A leucine in a loop of the UPF0201 protein AKJ49_01185, from candidate division MSBL1, stood out in the target site: several side chains of a 69-residue helical minibinder gathered around it.

Target sequence: MKMEIKVKTKIHPSEDVEKVIESVENIFPSIDFNIDDDFLKGKSEELKSLENFRNKLGLQAIRDSARRELKKGSSRNKIRFSLNKQAAMVDKISFSHGETPLGPIRVSIESEDPEELINYLAPSKKEKSS

Starting binder sequence: SEEEEKKIAFVEELKELYKEQLKKYKDNLEHMLLLLLDFLQFVREQDISDEDKEKFEKEMEEFFKEVSQ

This is the structural model for those sequences.
Amino acid sequence: MKMEIKVKTKIHPSEDVEKVIESVENIFPSIDFNIDDDFLKGKSEELKSLENFRNKLGLQAIRDSARRELKKGSSRNKIRFSLNKQAAMVDKISFSHGETPLGPIRVSIESEDPEELINYLAPSKKEKSS
Amino acid sequence: SEEEEKKIAFVEELKELYKEQLKKYKDNLEHMLLLLLDFLQFVREQDISDEDKEKFEKEMEEFFKEVSQ
């Protein structure tokens, strides 16, 4: 499965840089993050960089809502969504929308098959009976 | 409903996080204001009743006032 994830979040001047780094590393621990101007950025082409995010959707029992959010943010070759940065600081996933006062964690995933990737990340609980 | 209870419990968890952050940053009013506004937007985005949203918002606003004194 070919894919590339990009993760980006603003470092607000009043924020503790170490806490902002912790927020993205809690959710995407295998991605290397670097500061570029007022932003913390990271990217990966390895599907395993999404394993922790996928596992947390299950542990938090939010696969159904996450699936809706991922589909809402999907296009032909991209999935885009945002996460609450404060929740990520305590190792929790919460989807957010639009601009927030302290800025969200913005995630963009390029994929040849976004639907397949969404099914991997947030599988449906539907029963397969006929 | 169990699903509604789970949504409320999550907001309660985040509420406690934001309270702790407000106390930590009590000497930085600008950051306290951003935290308050960030929480208010977080609550607005939750799929819970307007009555529950108002309760969470009011509680955090009162806590903000208490910490900032």

The binder's second helix lay against this leucine, Leu102, and its neighbor Pro101, while the first helix met the target's Gln86, Ala87, Val90 and Ser94. No binder was made or assayed; all structures and binding effects were computed. Each round modified the running best, initially the starting binder, and substitutions were carried forward only where stated.

## Round 1: K6N and F42H

Binder Lys6, in helix 1, grazed target Ala61, and binder Phe42, in helix 2, lightly touched target Asn84 and Ser94. The predicted consequence of K6N with F42H was greatly weakened binding. His42 hydrogen-bonded to Asn84, but binder Leu37 lost contact with target Pro101. Neither substitution could be blamed individually.

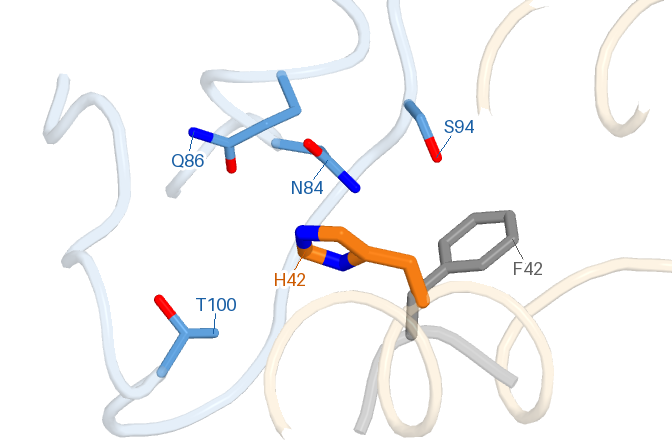
F42H beside target Asn84, Gln86, Ser94 and Thr100, with the old side chain gray, the new one orange and target residues blue. Dashes in these pictures mark polar contacts in a single prediction; the description keeps to bonds found in a majority of the models.

## Round 2: L14V

L14V shortened a helix 1 side chain resting on target Ala87. In predicted binding, the advantage went to the running best. Val14 still touched Ala87, and new contacts appeared elsewhere with target Met89 and Ser94, so the contacts did not explain the decline. Valine may have filled the space less well.

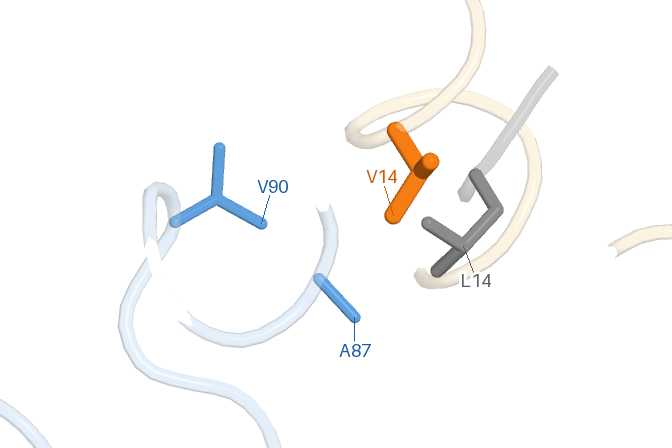
L14V beside target Ala87 and Val90.

## Round 3: E45Q

E45Q removed the charge from binder Glu45, in helix 2, which hydrogen-bonded to the backbone of target His97. Engagement with the target was predicted to remain steady. Gln45 kept the bond, suggesting that a neutral polar group sufficed.

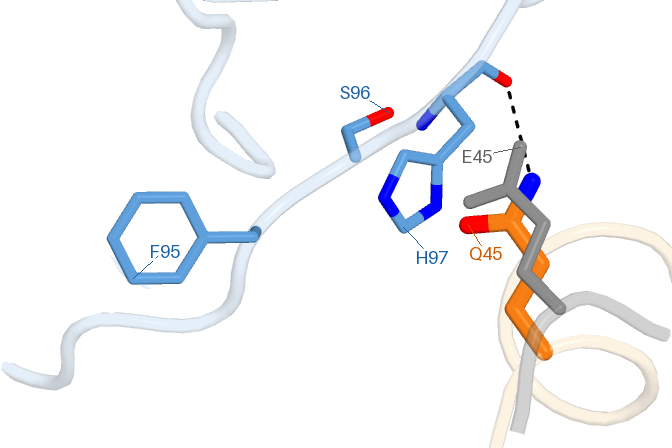
E45Q beside target Phe95, Ser96 and His97.

## Round 4: K24W and E45W

Tryptophans replaced binder Lys24, a helix 1 residue without a lasting target contact, and Glu45, the partner of target His97. The binder bearing K24W and E45W greatly underperformed the running best in the predictions. It could not be placed reliably on the target. A bulky ring may have crowded the His97 loop, although neither substitution was examined alone.

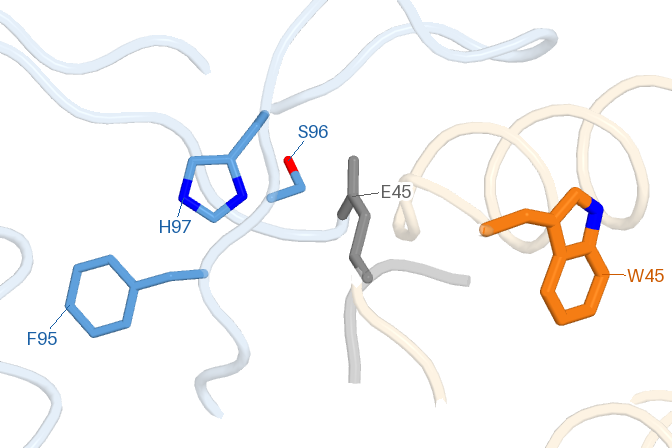
E45W, laid onto the earlier design's pose, beside target Phe95, Ser96 and His97.

## Round 5: D38L

Binder Asp38, in helix 2, lay against target Pro101 and Leu102 and hydrogen-bonded to the latter's backbone. The computed verdict on D38L was that it strongly destabilized binding. No dependable arrangement of the complex emerged. Leucine's side chain cannot hydrogen-bond, so it probably left a polar backbone group unpartnered.

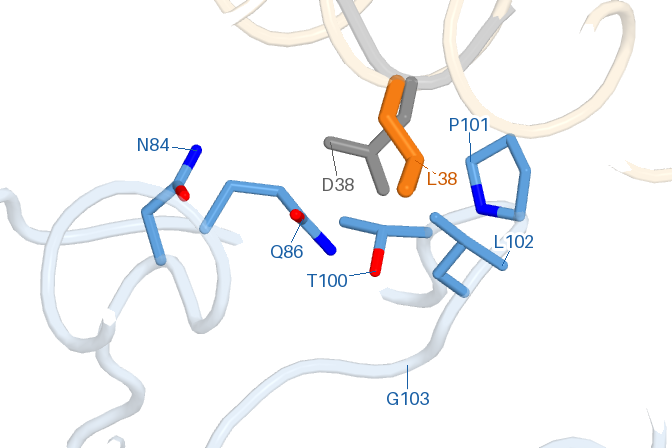
D38L, laid onto the earlier design's pose, near target Asn84, Gln86, Pro101 and Leu102.

## Round 6: E13R

E13R reversed the charge of a helix 1 residue that skirted target Lys92. Built from the running best, the variant was predicted to be the weaker binder. Arg13 touched target Val90 and hydrogen-bonded to its backbone, but repulsion from the nearby Lys92 plausibly outweighed that gain. The hydrogen bond to target Ser14 also passed from binder His31 to Asn28.

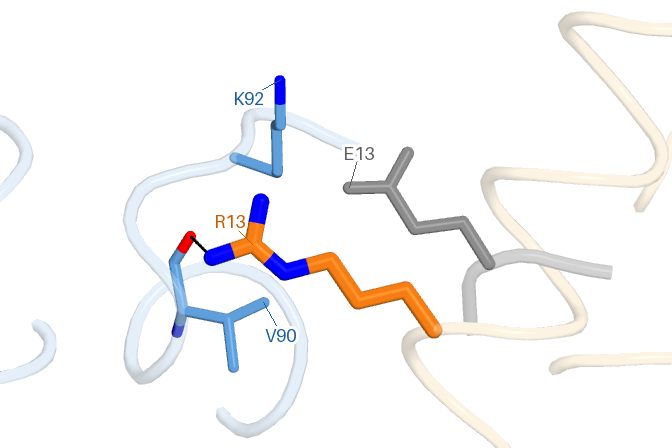
E13R beside target Val90 and Lys92.

## Round 7: Q41K

Binder Gln41, in helix 2, hydrogen-bonded to the target backbone at His97 and Glu99 and touched Thr100. Q41K resulted in stronger predicted binding and was carried forward. Lys41 kept the His97 bond and lay along Glu99 and Thr100. Its positive charge may have suited the acidic Glu99, although no salt bridge was seen.

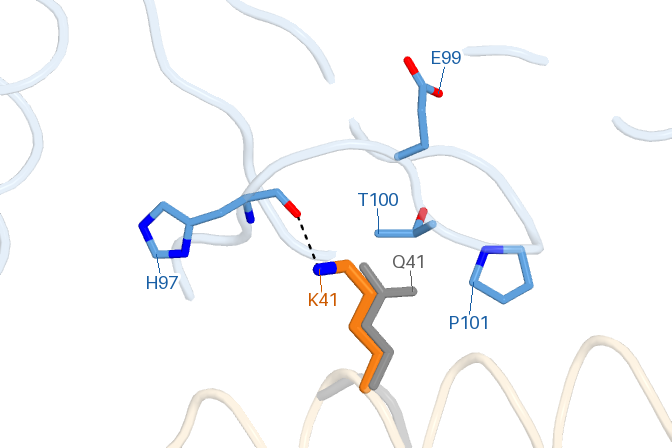
Q41K beside target His97, Glu99, Thr100 and Pro101.

## Round 8: L17V

L17V trimmed a helix 1 residue that contacted target Gln86 and Val90. Against the running best, the predicted advantage went to the variant, which took its place. Val17 retained only the Val90 contact. A shorter side chain perhaps let the helix settle more comfortably.

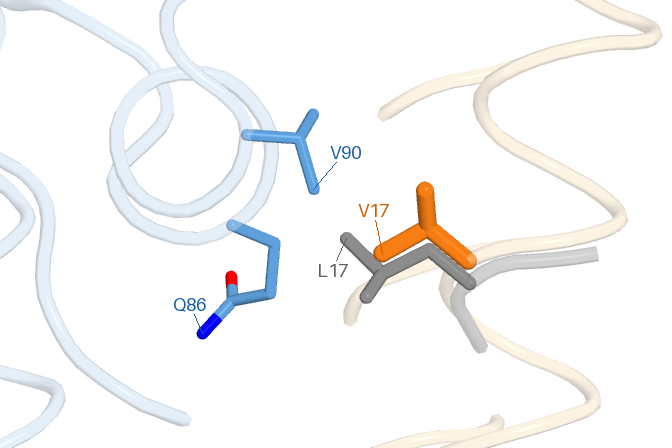
L17V beside target Gln86 and Val90.

## Round 9: V17A and L22I

V17A further shortened the residue facing target Val90, while L22I altered a helix 1 position with no persistent target contact. Engagement was predicted to intensify, and both substitutions joined the running best. Ala17 still touched Val90, and Ile22 stayed clear of the target. This fitted a preference for a small residue at position 17, but L22I could also have contributed.

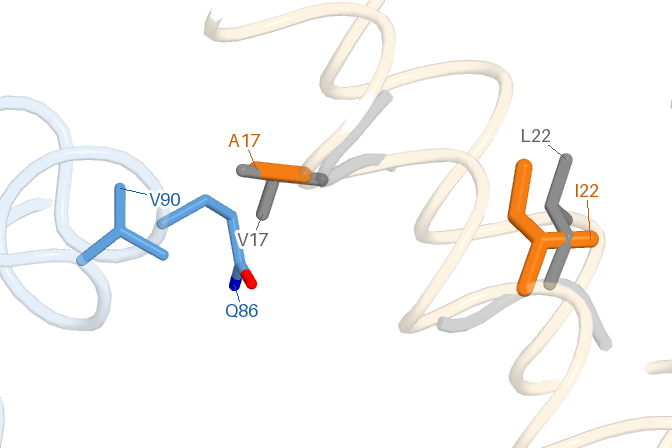
V17A and L22I, with target Gln86 and Val90.

## Round 10: Q21N and L34K

Binder Gln21, in helix 1, brushed target Gln86, and binder Leu34, in helix 2, nestled against target His12, Pro101 and Leu102. The binder bearing Q21N and L34K fell far short of the running best in predicted binding. Asn21 hydrogen-bonded to Gln86, but Lys34 lost His12. Binder Phe10 also parted from target Lys92, and binder Asp38 lost its backbone bond. Placing a charge against a largely nonpolar patch was a plausible cause.

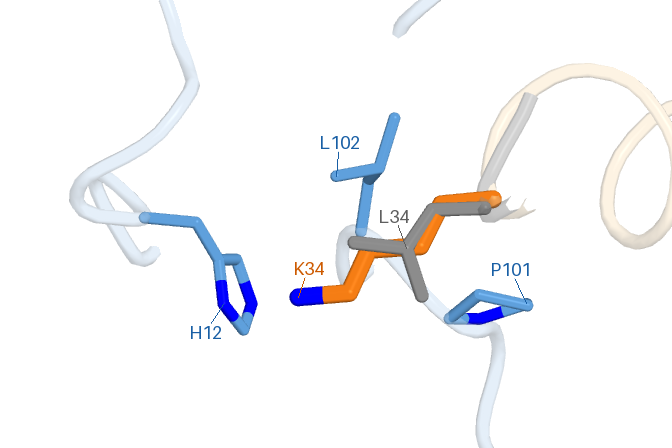
L34K beside target His12, Pro101 and Leu102.

## Round 11: K24L and K41A

K24L removed a positive charge now close to target Lys19, and K41A truncated the lysine spanning target His97, Glu99 and Thr100. The pair was computed to be strongly destabilizing for binding. Neither new residue held a target contact, and binder Leu34 lost target His12. Losing Lys41's hold on the loop probably outweighed any relief of repulsion, though the effects were not separated.

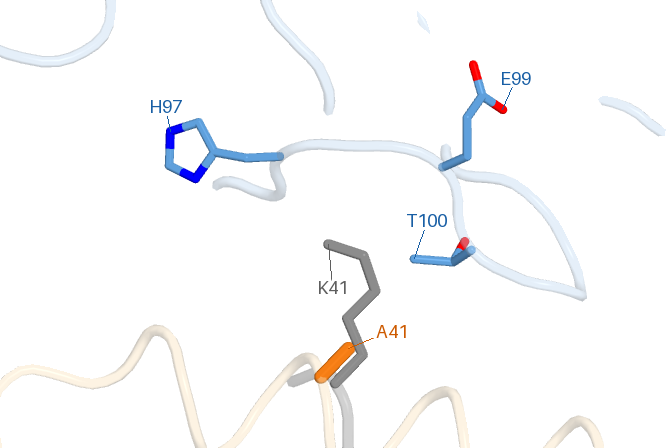
K41A beside target His97, Glu99 and Thr100.

## Round 12: F63Y

F63Y added a hydroxyl to a helix 3 residue outside the interface. The variant was predicted to bind neither more strongly nor more weakly than the running best. Tyr63 also made no lasting target contact, which probably explained the tie.

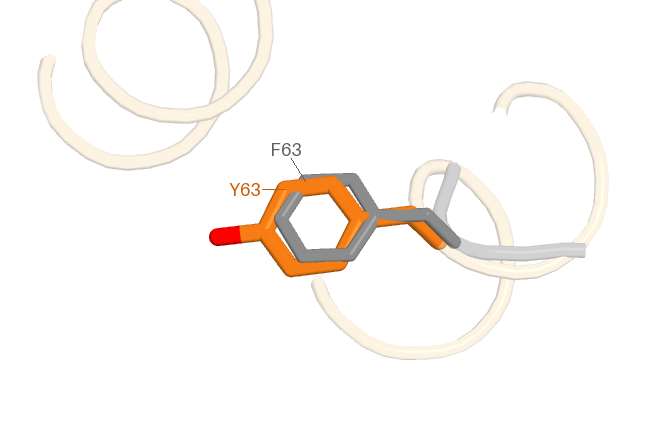
F63Y, with no target residue near enough to be drawn.

## Round 13: H31F and M60G

Binder His31, in helix 2, hydrogen-bonded to target Ser14 and also touched target Glu15 and Leu102; binder Met60, in helix 3, had no regular target partner. The predicted consequence of H31F with M60G was preserved binding. Phe31 kept those neighbors and added target His12, while binder Asn28 took over the Ser14 bond and Lys41 slipped off target Glu99. Gains and losses may have balanced.

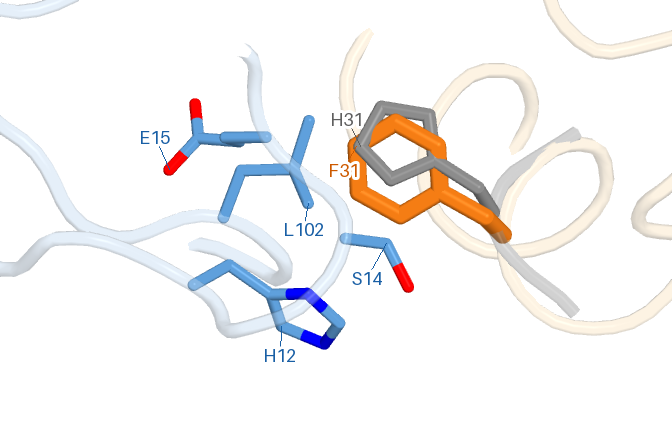
H31F beside target His12, Ser14, Glu15 and Leu102.

## Round 14: H31F

H31F alone replaced the histidine bonded to target Ser14. The predicted comparison with the running best was a tie. Phe31 again reached target His12, and binder Asn28 again supplied the Ser14 bond. Either ring apparently served, implying that M60G had also mattered little.

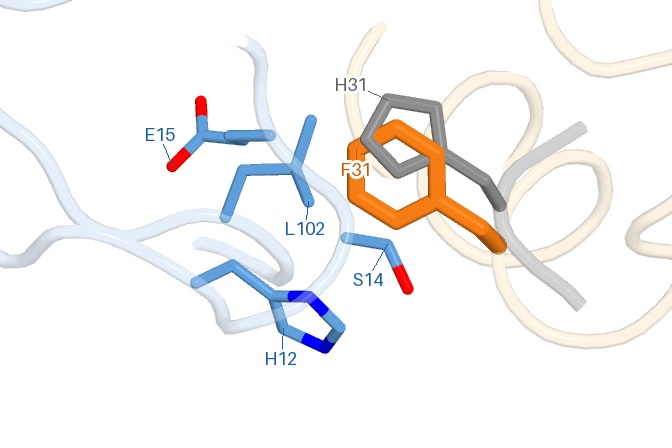
H31F among target His12, Ser14, Glu15 and Leu102.

## Round 15: H31F and F63Y

This round combined H31F, facing target Ser14, Glu15 and Leu102, with the outlying F63Y. Modelled engagement held steady. The contacts matched those of round 14, and the two individually neutral substitutions showed no sign of cooperating.

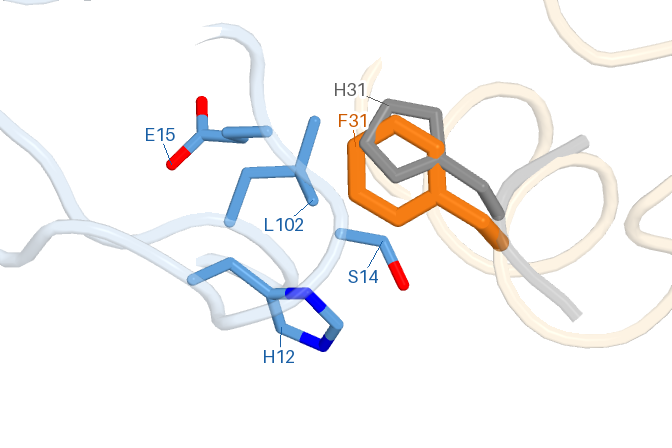
H31F with target His12, Ser14, Glu15 and Leu102.

## Round 16: L14M and L34K

L14M replaced the leucine on target Ala87, and L34K the leucine on target His12, Pro101 and Leu102. The binder bearing both was predicted to underperform the running best. Met14 additionally reached target Val90, but Lys34 again lost His12, and binder Leu37, Asp38 and Lys41 gave up contacts along the Leu102 loop. The recurring decline pointed toward L34K, leaving methionine's own effect uncertain.

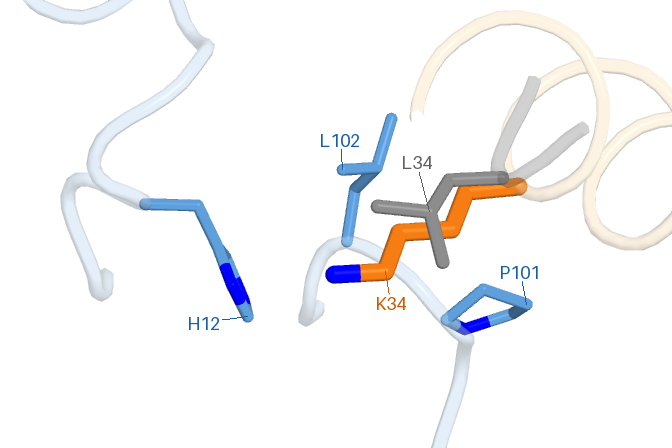
L34K with target His12, Pro101 and Leu102.

## Round 17: F42R

F42R exchanged the ring that lightly touched target Asn84 and Ser94 for a long, charged side chain. The predicted verdict was severe destabilization of binding. The binder's placement became uncertain, so no new contacts could be assigned. Together with round 1, this suggested that a nonpolar ring mattered here, perhaps by supporting the binder's own fold.

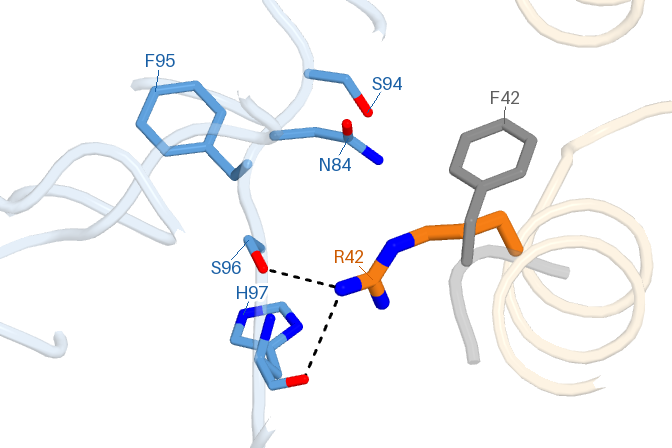
F42R near target Asn84, Ser94, Phe95, Ser96 and His97.

## Round 18: Q21N

Q21N alone shortened the side chain that brushed target Gln86. The variant was computed to be neither a stronger nor a weaker binder than the running best. Asn21 gained a hydrogen bond to Gln86, possibly offsetting binder Asp38's lost bond to target Leu102. This further implicated L34K in round 10, and suggested that losing that bond did not wholly explain round 5.

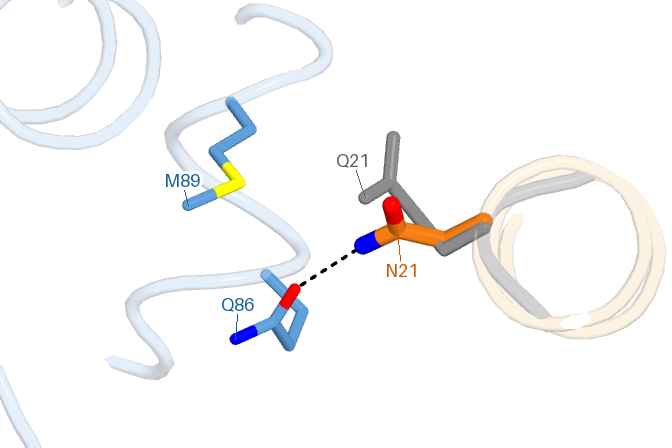
Q21N beside target Gln86 and Met89.

## Round 19: F10L

Binder Phe10, in helix 1, rested against target Lys92 and Ser94. F10L led to much weaker predicted binding. Leu10 kept Lys92 but lost Ser94, while binder Tyr25 gained a hydrogen bond to the backbone of target Ser14. The broad aromatic ring probably covered a surface that leucine could not span.

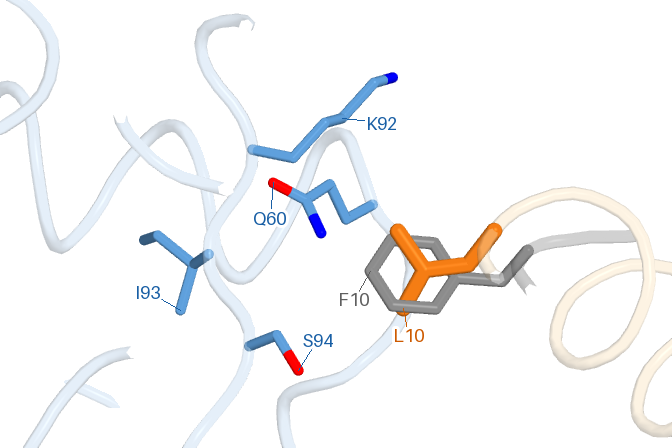
F10L beside target Gln60, Lys92, Ile93 and Ser94.

## The design and its target

The best design overall came from round 9. It carried L17A, L22I and Q41K, and was predicted to bind far better than the starting binder.

Final binder sequence: SEEEEKKIAFVEELKEAYKEQIKKYKDNLEHMLLLLLDFLKFVREQDISDEDKEKFEKEMEEFFKEVSQ

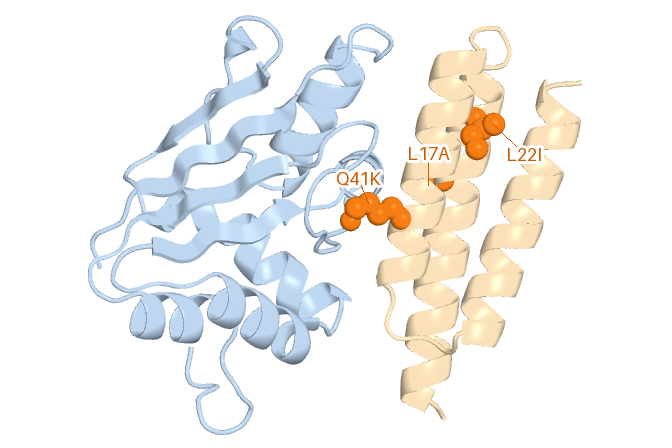
The final complex, with the target pale blue, the binder pale orange and side chains that differ from the start as orange spheres.

On binder helix 1, the predictions favored an aromatic Phe10 across target Lys92 and Ser94, leucine over valine at position 14 against target Ala87, and a small residue at position 17 facing target Val90. Binder Glu13 formed a salt bridge with Lys92, while Tyr18 and Tyr25, never varied, hydrogen-bonded to target Asn84 and the Asp16 backbone, respectively.

On helix 2, they favored nonpolar Leu34 and polar Asp38 against the target's Pro101 and Leu102, lysine at position 41 along target His97 to Thr100, and phenylalanine at position 42. Position 31 accepted histidine or phenylalanine, and position 45 glutamate or glutamine.

The predictions argued against arginine at binder positions 13 and 42 and leucine at positions 10 and 38. Less certainly, because these came only in paired substitutions, they disfavored lysine at 34, alanine at 41, histidine at 42 and tryptophan at 45.